Biochemist: An arginine stands out at this site, reaching from a target loop to meet both a helix and a loop of the binder. It belongs to a DUF3108 domain-containing protein from Gammaproteobacteria, and we have a 64-residue minibinder against it.

The target, possibly a single domain of the protein, is: MNGHYRRAFPNLHWLAALLLAASLFANAAEASGTLTPHTAEYRIKISVVGGRLSTDLKSTDSGYIARHFVEPTGMSRIVARGDITEVSKFAAGDDGIYPIAYQTNDTLAKDDPRADIRFDWNTFEATGTVNDEEFHTTLDRLRQDRVSIQYALMHDLLNDQLRTQYELFEADKLKTLNVRSIGSKMIDVPAGTFTAVGIQHQAKNSSRVTTLWCAEELGYLPVVIEQHRKGKLRVRATLRRYTPRD

The starting binder is: GDYAEFERHLRKMMAAGMTYAQAPDLYERLVKYVLRSLMTDDEPTPEEAALEEALDMVAEIMAQ

The predicted pose of the binder on its target:
């Protein structure tokens, strides 16, 4: 009795293709990229103005502490006293970087503006002081502080999760930063030669455009930071030294 | 070194019609504005935008 089956199943070939496809999906599942603790030093320069930006990223048991320090240098230090210190404590979570505490003190400005803000992601509240005035608001979405935003961009680049918008919680104000990638180029700075991706951000209702040239080999640390307004360069910082922490 | 460059910049600002009393104050304000601007995404105030125009004038003078 010769039953004719039109079902010539190459089941072995189909199973092999299915297993190969499953392997490709498993191999495409990547481990999360993590921030690399480091110190960095930048030269700030535009025309007759000179300064230094020093950045420090440390791991902690519960996340990271980042410290950014800006000071005038050379002739600029002779005529301008003061500096800016900003500190952020933050954690890396499934959805990106979550700030926990932010502190700033700016003695370059008149009246020494300062802020001290706590973020509570269990109660969805941000509290603290801005220029010695108490401040309290709700957190209805993921938000960054002035320091954590850089590390959020780096983290999201490391994990192929760069967003087109970031919410910046600064002092008593929410700002939406529009973000875009502008391609890659090779950049020479005192710290070396890097292939860097250009990441631009701009706040709503601001003509100030910031471009971060982020080097993948440094965990997407910016090797050049530039600001433009109305097509003109207003300030540039270039990486002079990068030292990974052990 | 750094003092010679400062003196050259001061002389060029004076050639642009500024007095000695104005030049150190202007330079201090330019330095503070530029360094603080790196740390913000905010729109500059009209006073801050005027400092950007002053910085452009200094850069033009230095290029001559």
């Amino acid at each position: 009795m010769n039953g004719h089956y039109r079902r010539a199943f190459p089941n072995l070939h189909w199973l092999a293709a299915l297993l190969l496809a499953a392997s490709l999906f498993a191999n495409a599942a990547e481990a999360s990229g993590t921030l690399t603790p480091h110190t960095a030093e930048y030269r700030i320069k535009i025309s007759v103005v000179g300064g230094r930006l020093s950045t420090d990223l440390k791991s902690t048991d519960s996340g990271y502490i980042a410290r950014h320090f800006v000071e005038p240098t050379g002739m600029s230090r002779i005529v301008a006293r003061g500096d800016i210190t900003e500190v952020s404590k933050f954690a890396a979570g499934d959805d990106g970087i979550y700030p926990i505490a932010y502190q700033t003190n700016d003695t370059l400005a008149k009246d020494d503006p300062r802020a001290d803000i706590r973020f509570d992601w269990n109660t969805f509240e941000a509290t603290g002081t801005v220029n010695d005035e108490e401040f309290h608001t709700t957190l209805d979405r993921l938000r960054q502080d002035r320091v954590s935003i850089q590390y959020a961009l780096m983290h999201d680049l490391l994990n192929d999760q760069l967003r087109t918008q970031y919410e910046l919680f600064e002092a008593d104000k929410l700002k939406t930063l529009n973000v875009r990638s502008i391609g890659s180029k090779m950049i020479d700075v005192p710290a070396g030669t890097f292939t860097a991706v250009g990441i631009q951000h701009q706040a709503k209702n601001s003509s100030r455009v910031t471009t971060l040239w982020c080097a993948e080999e440094l965990g997407y640390l910016p090797v050049v930071i530039e600001q433009h307004r109305k097509g003109k360069l207003r300030v540039r910082a270039t990486l002079r030294r990068y030292t990974p922490r052990d | 070194g750094d003092y010679a460059e400062f003196e050259r910049h001061l002389r060029k600002m004076m050639a642009a019609g500024m007095t000695y009393a104005q030049a150190p104050d202007l330079y201090e304000r330019l330095v503070k504005y530029v360094l603080r601007s790196l740390m913000t995404d905010d729109e500059p105030t009209p006073e801050e935008a005027a400092l950007e125009e002053a910085l452009d004038m200094v850069a033009e003078i230095m290029a001559q």

Structural biologist: That is the target's Arg208. Every structure and binding change here is a computational prediction, not an observation. Each mutant is built on the best design so far and compared with it.

Biochemist: Does p.Asp42Tyr make this a better binder?

Structural biologist: No, it is predicted to be a worse one. Asp42, in a binder loop, forms a salt bridge with the target's Lys175. Tyrosine keeps the backbone hydrogen bond to Arg208 and removes a like-charge clash with the target's Glu170, but the bridge goes, as do some neighbouring loop contacts. Those losses probably outweigh the relief.

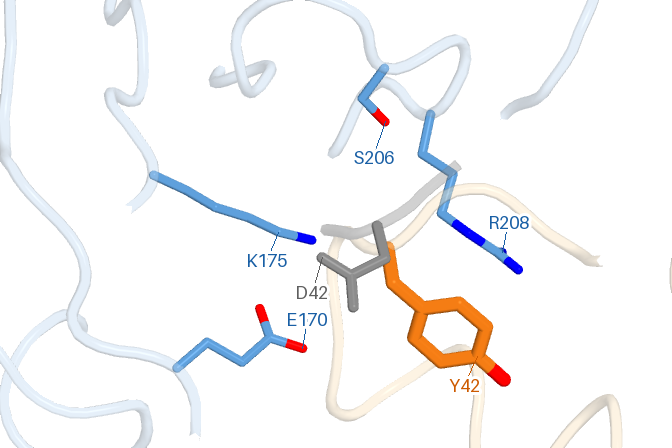
Binder substitution p.Asp42Tyr near target Glu170, Lys175 and Arg208, with the old side chain gray, the new one orange and target residues blue. Throughout, dashed lines are the polar contacts of just the one model drawn; the text follows the consensus of the predictions, so the two can differ.

Biochemist: Is p.Leu30Phe an improvement?

Structural biologist: No, predicted binding is neither better nor worse. Leu30, in the binder's second helix, only grazes the target's Val49. The larger ring brushes Val48 too, but gains no substantial packing.

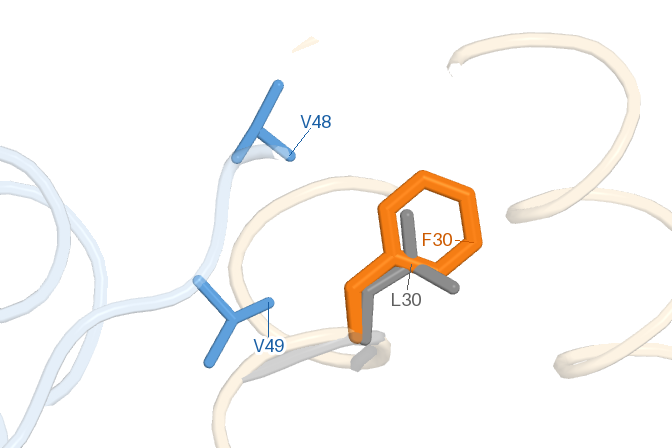
Substitution p.Leu30Phe beside target Val48 and Val49.

Biochemist: Suppose I say p.Leu35Thr impairs recognition of the target. True?

Structural biologist: Not true; modelled recognition stays steady. Leu35, also in the second helix, rests against the target's Ile44, Val70, Pro72 and Leu108. The smaller, polar threonine reaches only Leu108. New contacts from the binder's first helix may compensate.

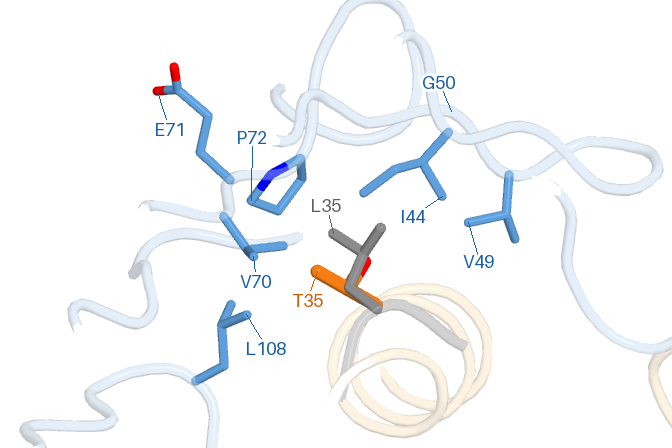
Substitution p.Leu35Thr among target Ile44, Val70, Pro72 and Leu108.

Biochemist: Does p.Asp41Leu weaken the interaction?

Structural biologist: No, the computed interaction is essentially unaffected. In the binder loop, Asp41 makes a salt bridge to the target's Arg146 and a hydrogen bond to His201, and touches Leu177. Leucine gives up those polar bonds but adds packing against Leu168, Lys175 and Ala203, apparently an even trade.

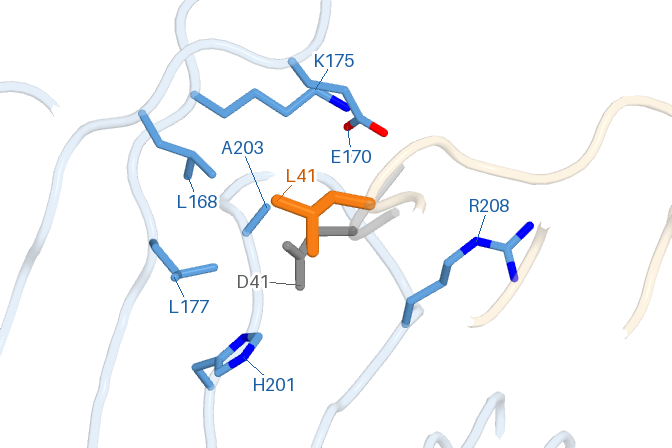
Substitution p.Asp41Leu with target Leu168, Lys175, Leu177, His201 and Ala203.

Biochemist: Is complex formation favoured or disfavoured by p.Arg36Lys?

Structural biologist: Neither, according to the prediction. From the second helix, Arg36 pairs with the target's Asp106 and lies along Ile84, Leu108 and Ala109. Lysine loses that packing but retains the salt bridge, which may be enough here.

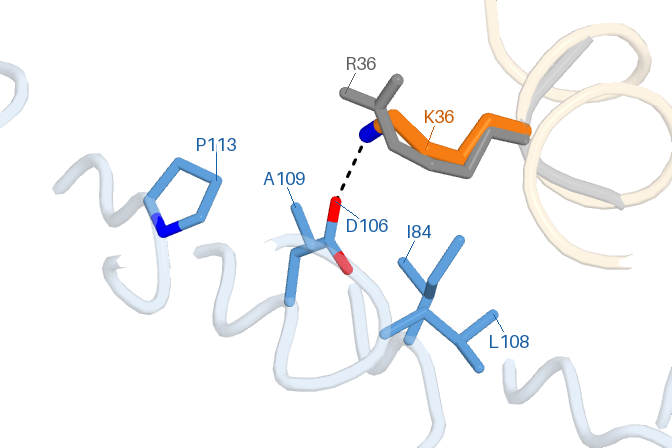
Substitution p.Arg36Lys near target Ile84, Asp106, Leu108 and Ala109.

Biochemist: Could p.Phe6Leu cost the binder some of its grip?

Structural biologist: No, the predicted grip tightens. Phe6, in the first helix, sits against Met75 and Val79 on a target helix. Leucine keeps both and adds Ile78, while the binder's Asp2 and His9 gain contacts with the target's Gly74 and Met75, respectively. The two helices may settle together more snugly. This becomes the best design so far.

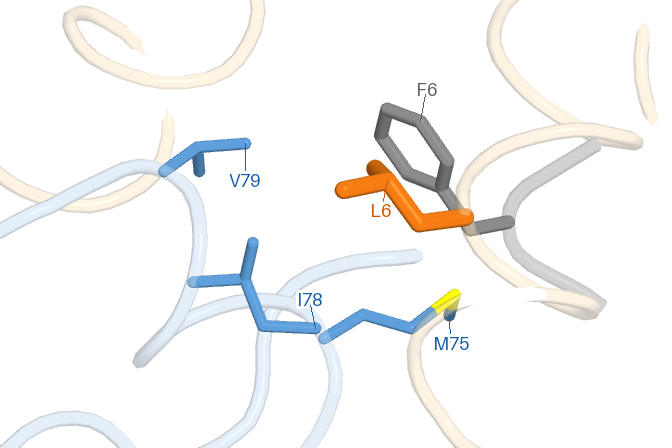
Substitution p.Phe6Leu against target Met75, Ile78 and Val79.

Biochemist: With Leu6 in place, does p.Asp41Thr make a better binder?

Structural biologist: No, it is predicted to be no different. Threonine loses the links to the target's Arg146 and His201 but still touches Leu177. Its side chain also hydrogen-bonds to Glu170, whose charge the aspartate would repel. As with leucine, new contacts seem to offset the lost bridge.

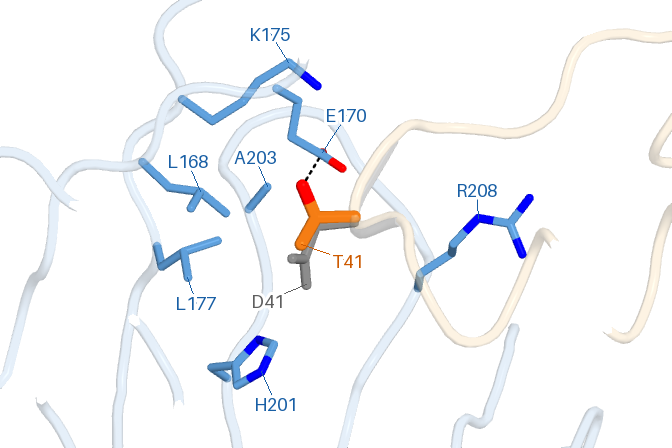
Substitution p.Asp41Thr near target Glu170, Leu177 and His201.

Biochemist: Does p.Asp56Tyr improve binding?

Structural biologist: No, the prediction is a large regression. Asp56, in the binder's third helix, forms salt bridges with the target's Lys232 and Arg234. Tyrosine lies against both and hydrogen-bonds to Arg234, but a neutral ring cannot balance their positive charge, which is the likely problem. The binder's first helix also loses contacts, so the whole binder may shift.

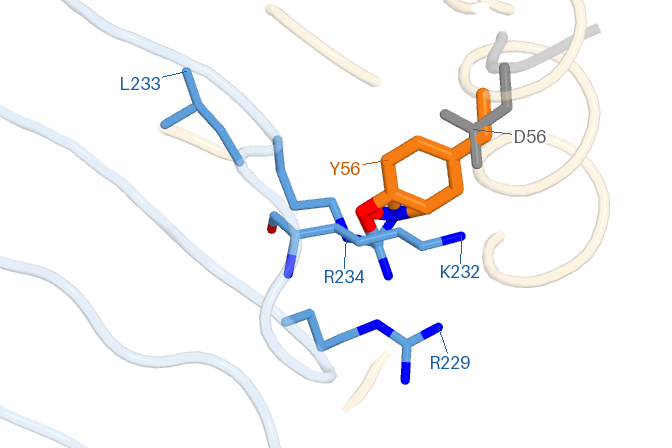
Substitution p.Asp56Tyr beside target Lys232 and Arg234.

Biochemist: Is it true that p.Glu52Ala would impair recognition?

Structural biologist: Not true; predicted recognition holds steady. Glu52, a turn earlier in that helix, leans on the target's Arg229 and Arg234, with a salt bridge to Arg229. Alanine retains only a backbone hydrogen bond to Arg234. Contacts around Arg208 rearrange, including a new bridge from the binder's Glu48 that may cover the loss.

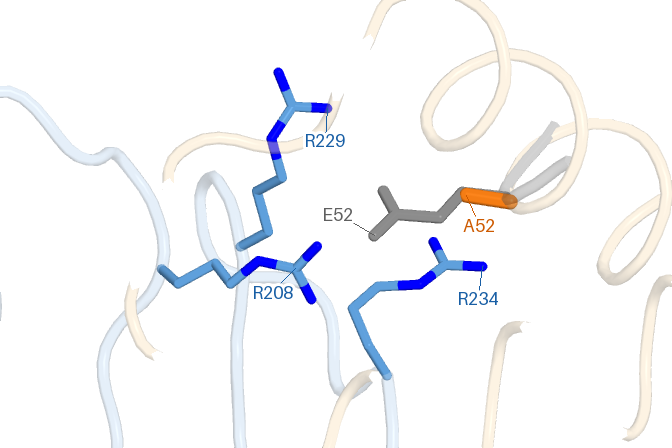
Substitution p.Glu52Ala with target Arg208, Arg229 and Arg234.

Biochemist: Does p.Pro24Val weaken the interaction?

Structural biologist: No, the modelled interaction tightens. Neither residue at this position in the second helix makes lasting contact with the target, so contacts don't explain the gain. Valine has the backbone amide hydrogen that proline lacks and might alter how the helix sits, but that is conjecture. Val24 joins Leu6 in the best design so far.

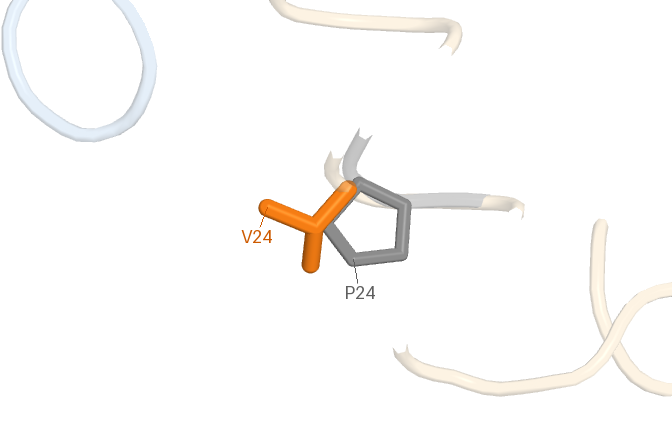
Substitution p.Pro24Val, with no target residue near enough to be drawn.

Biochemist: On that background, is complex formation favoured or disfavoured by p.Leu35Val?

Structural biologist: Neither; computed formation is unaffected. Valine holds on to the target's Val70 and Leu108 but falls short of Ile44 and Pro72, and the binder's Val31 picks up Pro72. Together with threonine, this suggests the pocket needn't be completely filled from position 35.

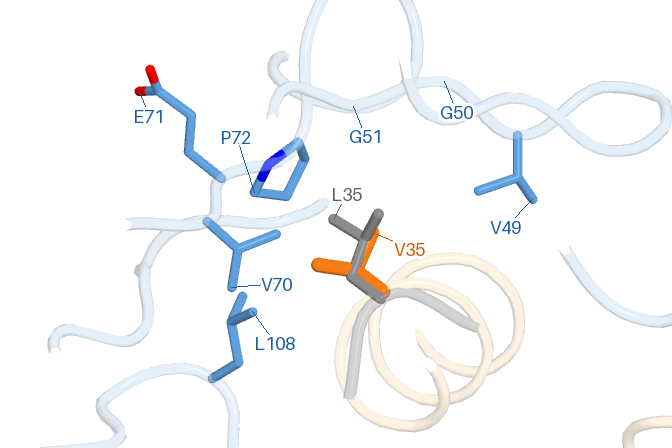
Substitution p.Leu35Val near target Val70, Pro72 and Leu108.

Biochemist: Could p.Leu38Gln loosen the binder's grip?

Structural biologist: No, the predicted grip stays as before. Leu38, late in the second helix, nestles against the target's Ile44 and Val235. Glutamine keeps only Val235, presumably through its hydrocarbon stem. Gains and losses elsewhere may cancel out.

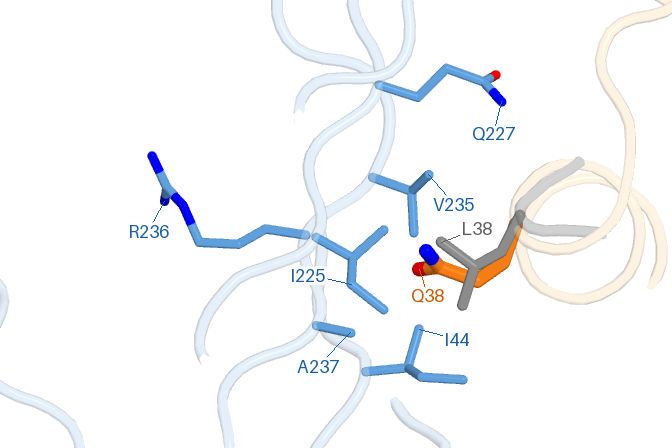
Substitution p.Leu38Gln with target Ile44, Gln227 and Val235.

Biochemist: Does p.Glu5Lys make this a better binder?

Structural biologist: No, it is no different in the prediction. Either side chain, in the first helix, touches the target's Met75. That uncharged partner probably cares little about the charge reversal. The binder's Asp2 loses a salt bridge to the target's Arg77 without apparent cost.

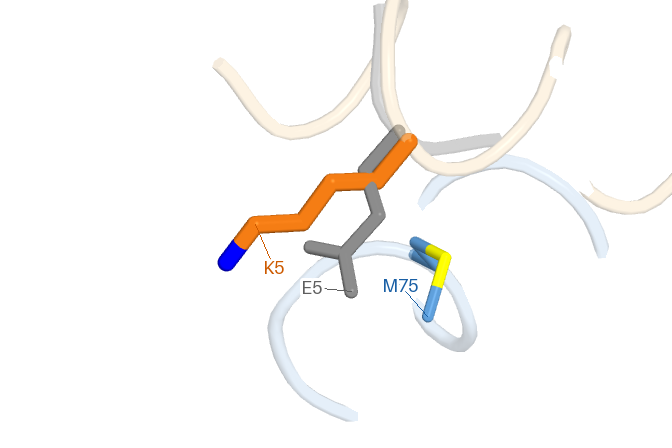
Substitution p.Glu5Lys beside target Met75.

Biochemist: Does p.Val31Thr represent an improvement?

Structural biologist: No, modelled binding is neither better nor worse. Val31, in the second helix, fits against the target's Val49, Ser76 and Ala80. The similarly shaped threonine preserves all of this and hydrogen-bonds to Ser76, perhaps just repaying the cost of taking its hydroxyl out of water.

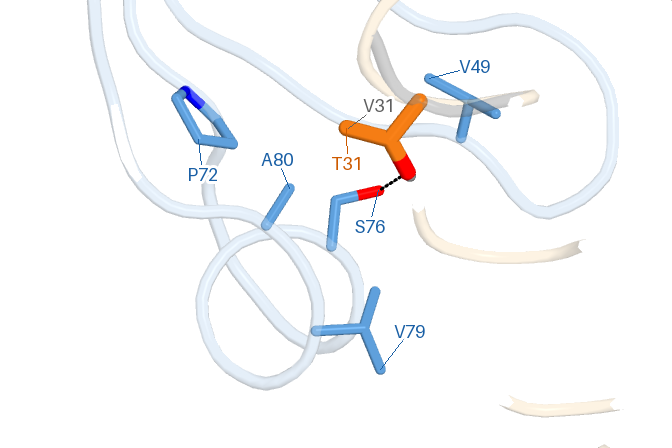
Substitution p.Val31Thr among target Val49, Ser76 and Ala80.

Biochemist: My claim is that p.Arg36His would impair recognition. True?

Structural biologist: Not true; recognition is expected to stay steady. Histidine keeps the packing on the target's Ile84, Leu108 and Ala109, and replaces the salt bridge to Asp106 with a hydrogen bond. Considering lysine too, some polar link to Asp106 seems sufficient.

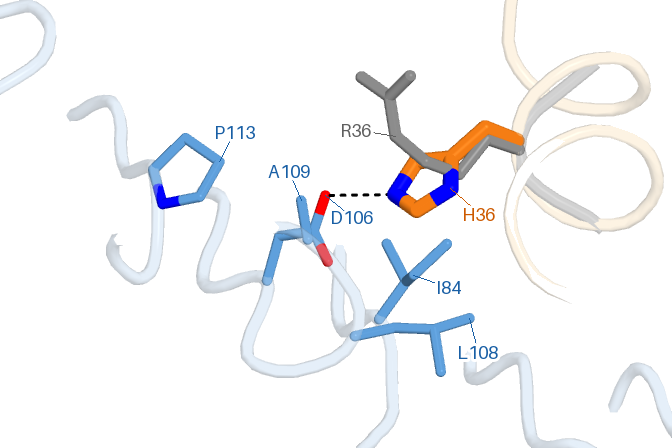
Substitution p.Arg36His near target Ile84, Asp106, Leu108 and Ala109.

Biochemist: Does the reversion p.Leu6Phe weaken the interaction?

Structural biologist: No, the predicted interaction is essentially unaffected. With Val24 present, phenylalanine reaches the target's Met75, Ile78 and Val79, just as leucine does. Leucine's earlier advantage may therefore depend on the rest of the binder. Leu6 stays.

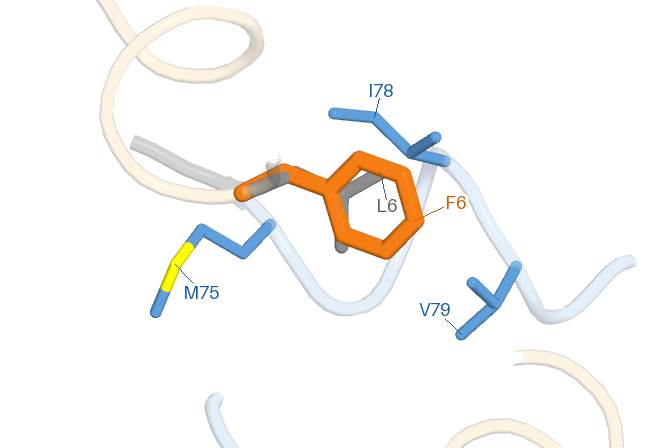
Substitution p.Leu6Phe against target Met75, Ile78 and Val79.

Biochemist: Which design comes out best overall?

Structural biologist: The one carrying p.Phe6Leu and p.Pro24Val. It is predicted to bind far better than the starting design, and its modelled interface is a confident one.

Its sequence is: GDYAELERHLRKMMAAGMTYAQAVDLYERLVKYVLRSLMTDDEPTPEEAALEEALDMVAEIMAQ

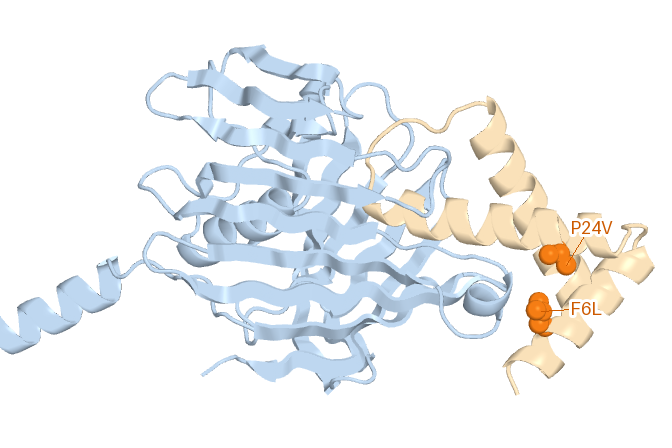
The whole final complex, with the target pale blue, the binder pale orange and side chains that differ from the start as orange spheres.

Biochemist: So what does this target want from a binder?

Structural biologist: The predictions favour a hydrophobic face backed by well-placed acids. The binder's Leu6 and Tyr27 cover the target's Met75 and Val79, while Val31, Val34, Leu35 and Leu38 line the surface around Ile44, Val49, Val70 and Val235. Tyr27 and Val34 are never varied, so their importance rests on contacts alone. Position 6 suits leucine, or phenylalanine alongside Val24, and valine is preferred to proline at 24 despite lying off the interface.

There is room for variety. Taken singly, threonine at 31, valine or threonine at 35 and glutamine at 38 leave predicted binding level. Position 36 accepts arginine, lysine or histidine facing the target's Asp106, and 41 and 52 can give up their charge.

Above all, the predictions favour keeping the binder's Asp56 against the target's Lys232 and Arg234, followed by Asp42 against Lys175. Avoid trading either acid for a bulky neutral side chain such as tyrosine, the only replacement tried at those positions.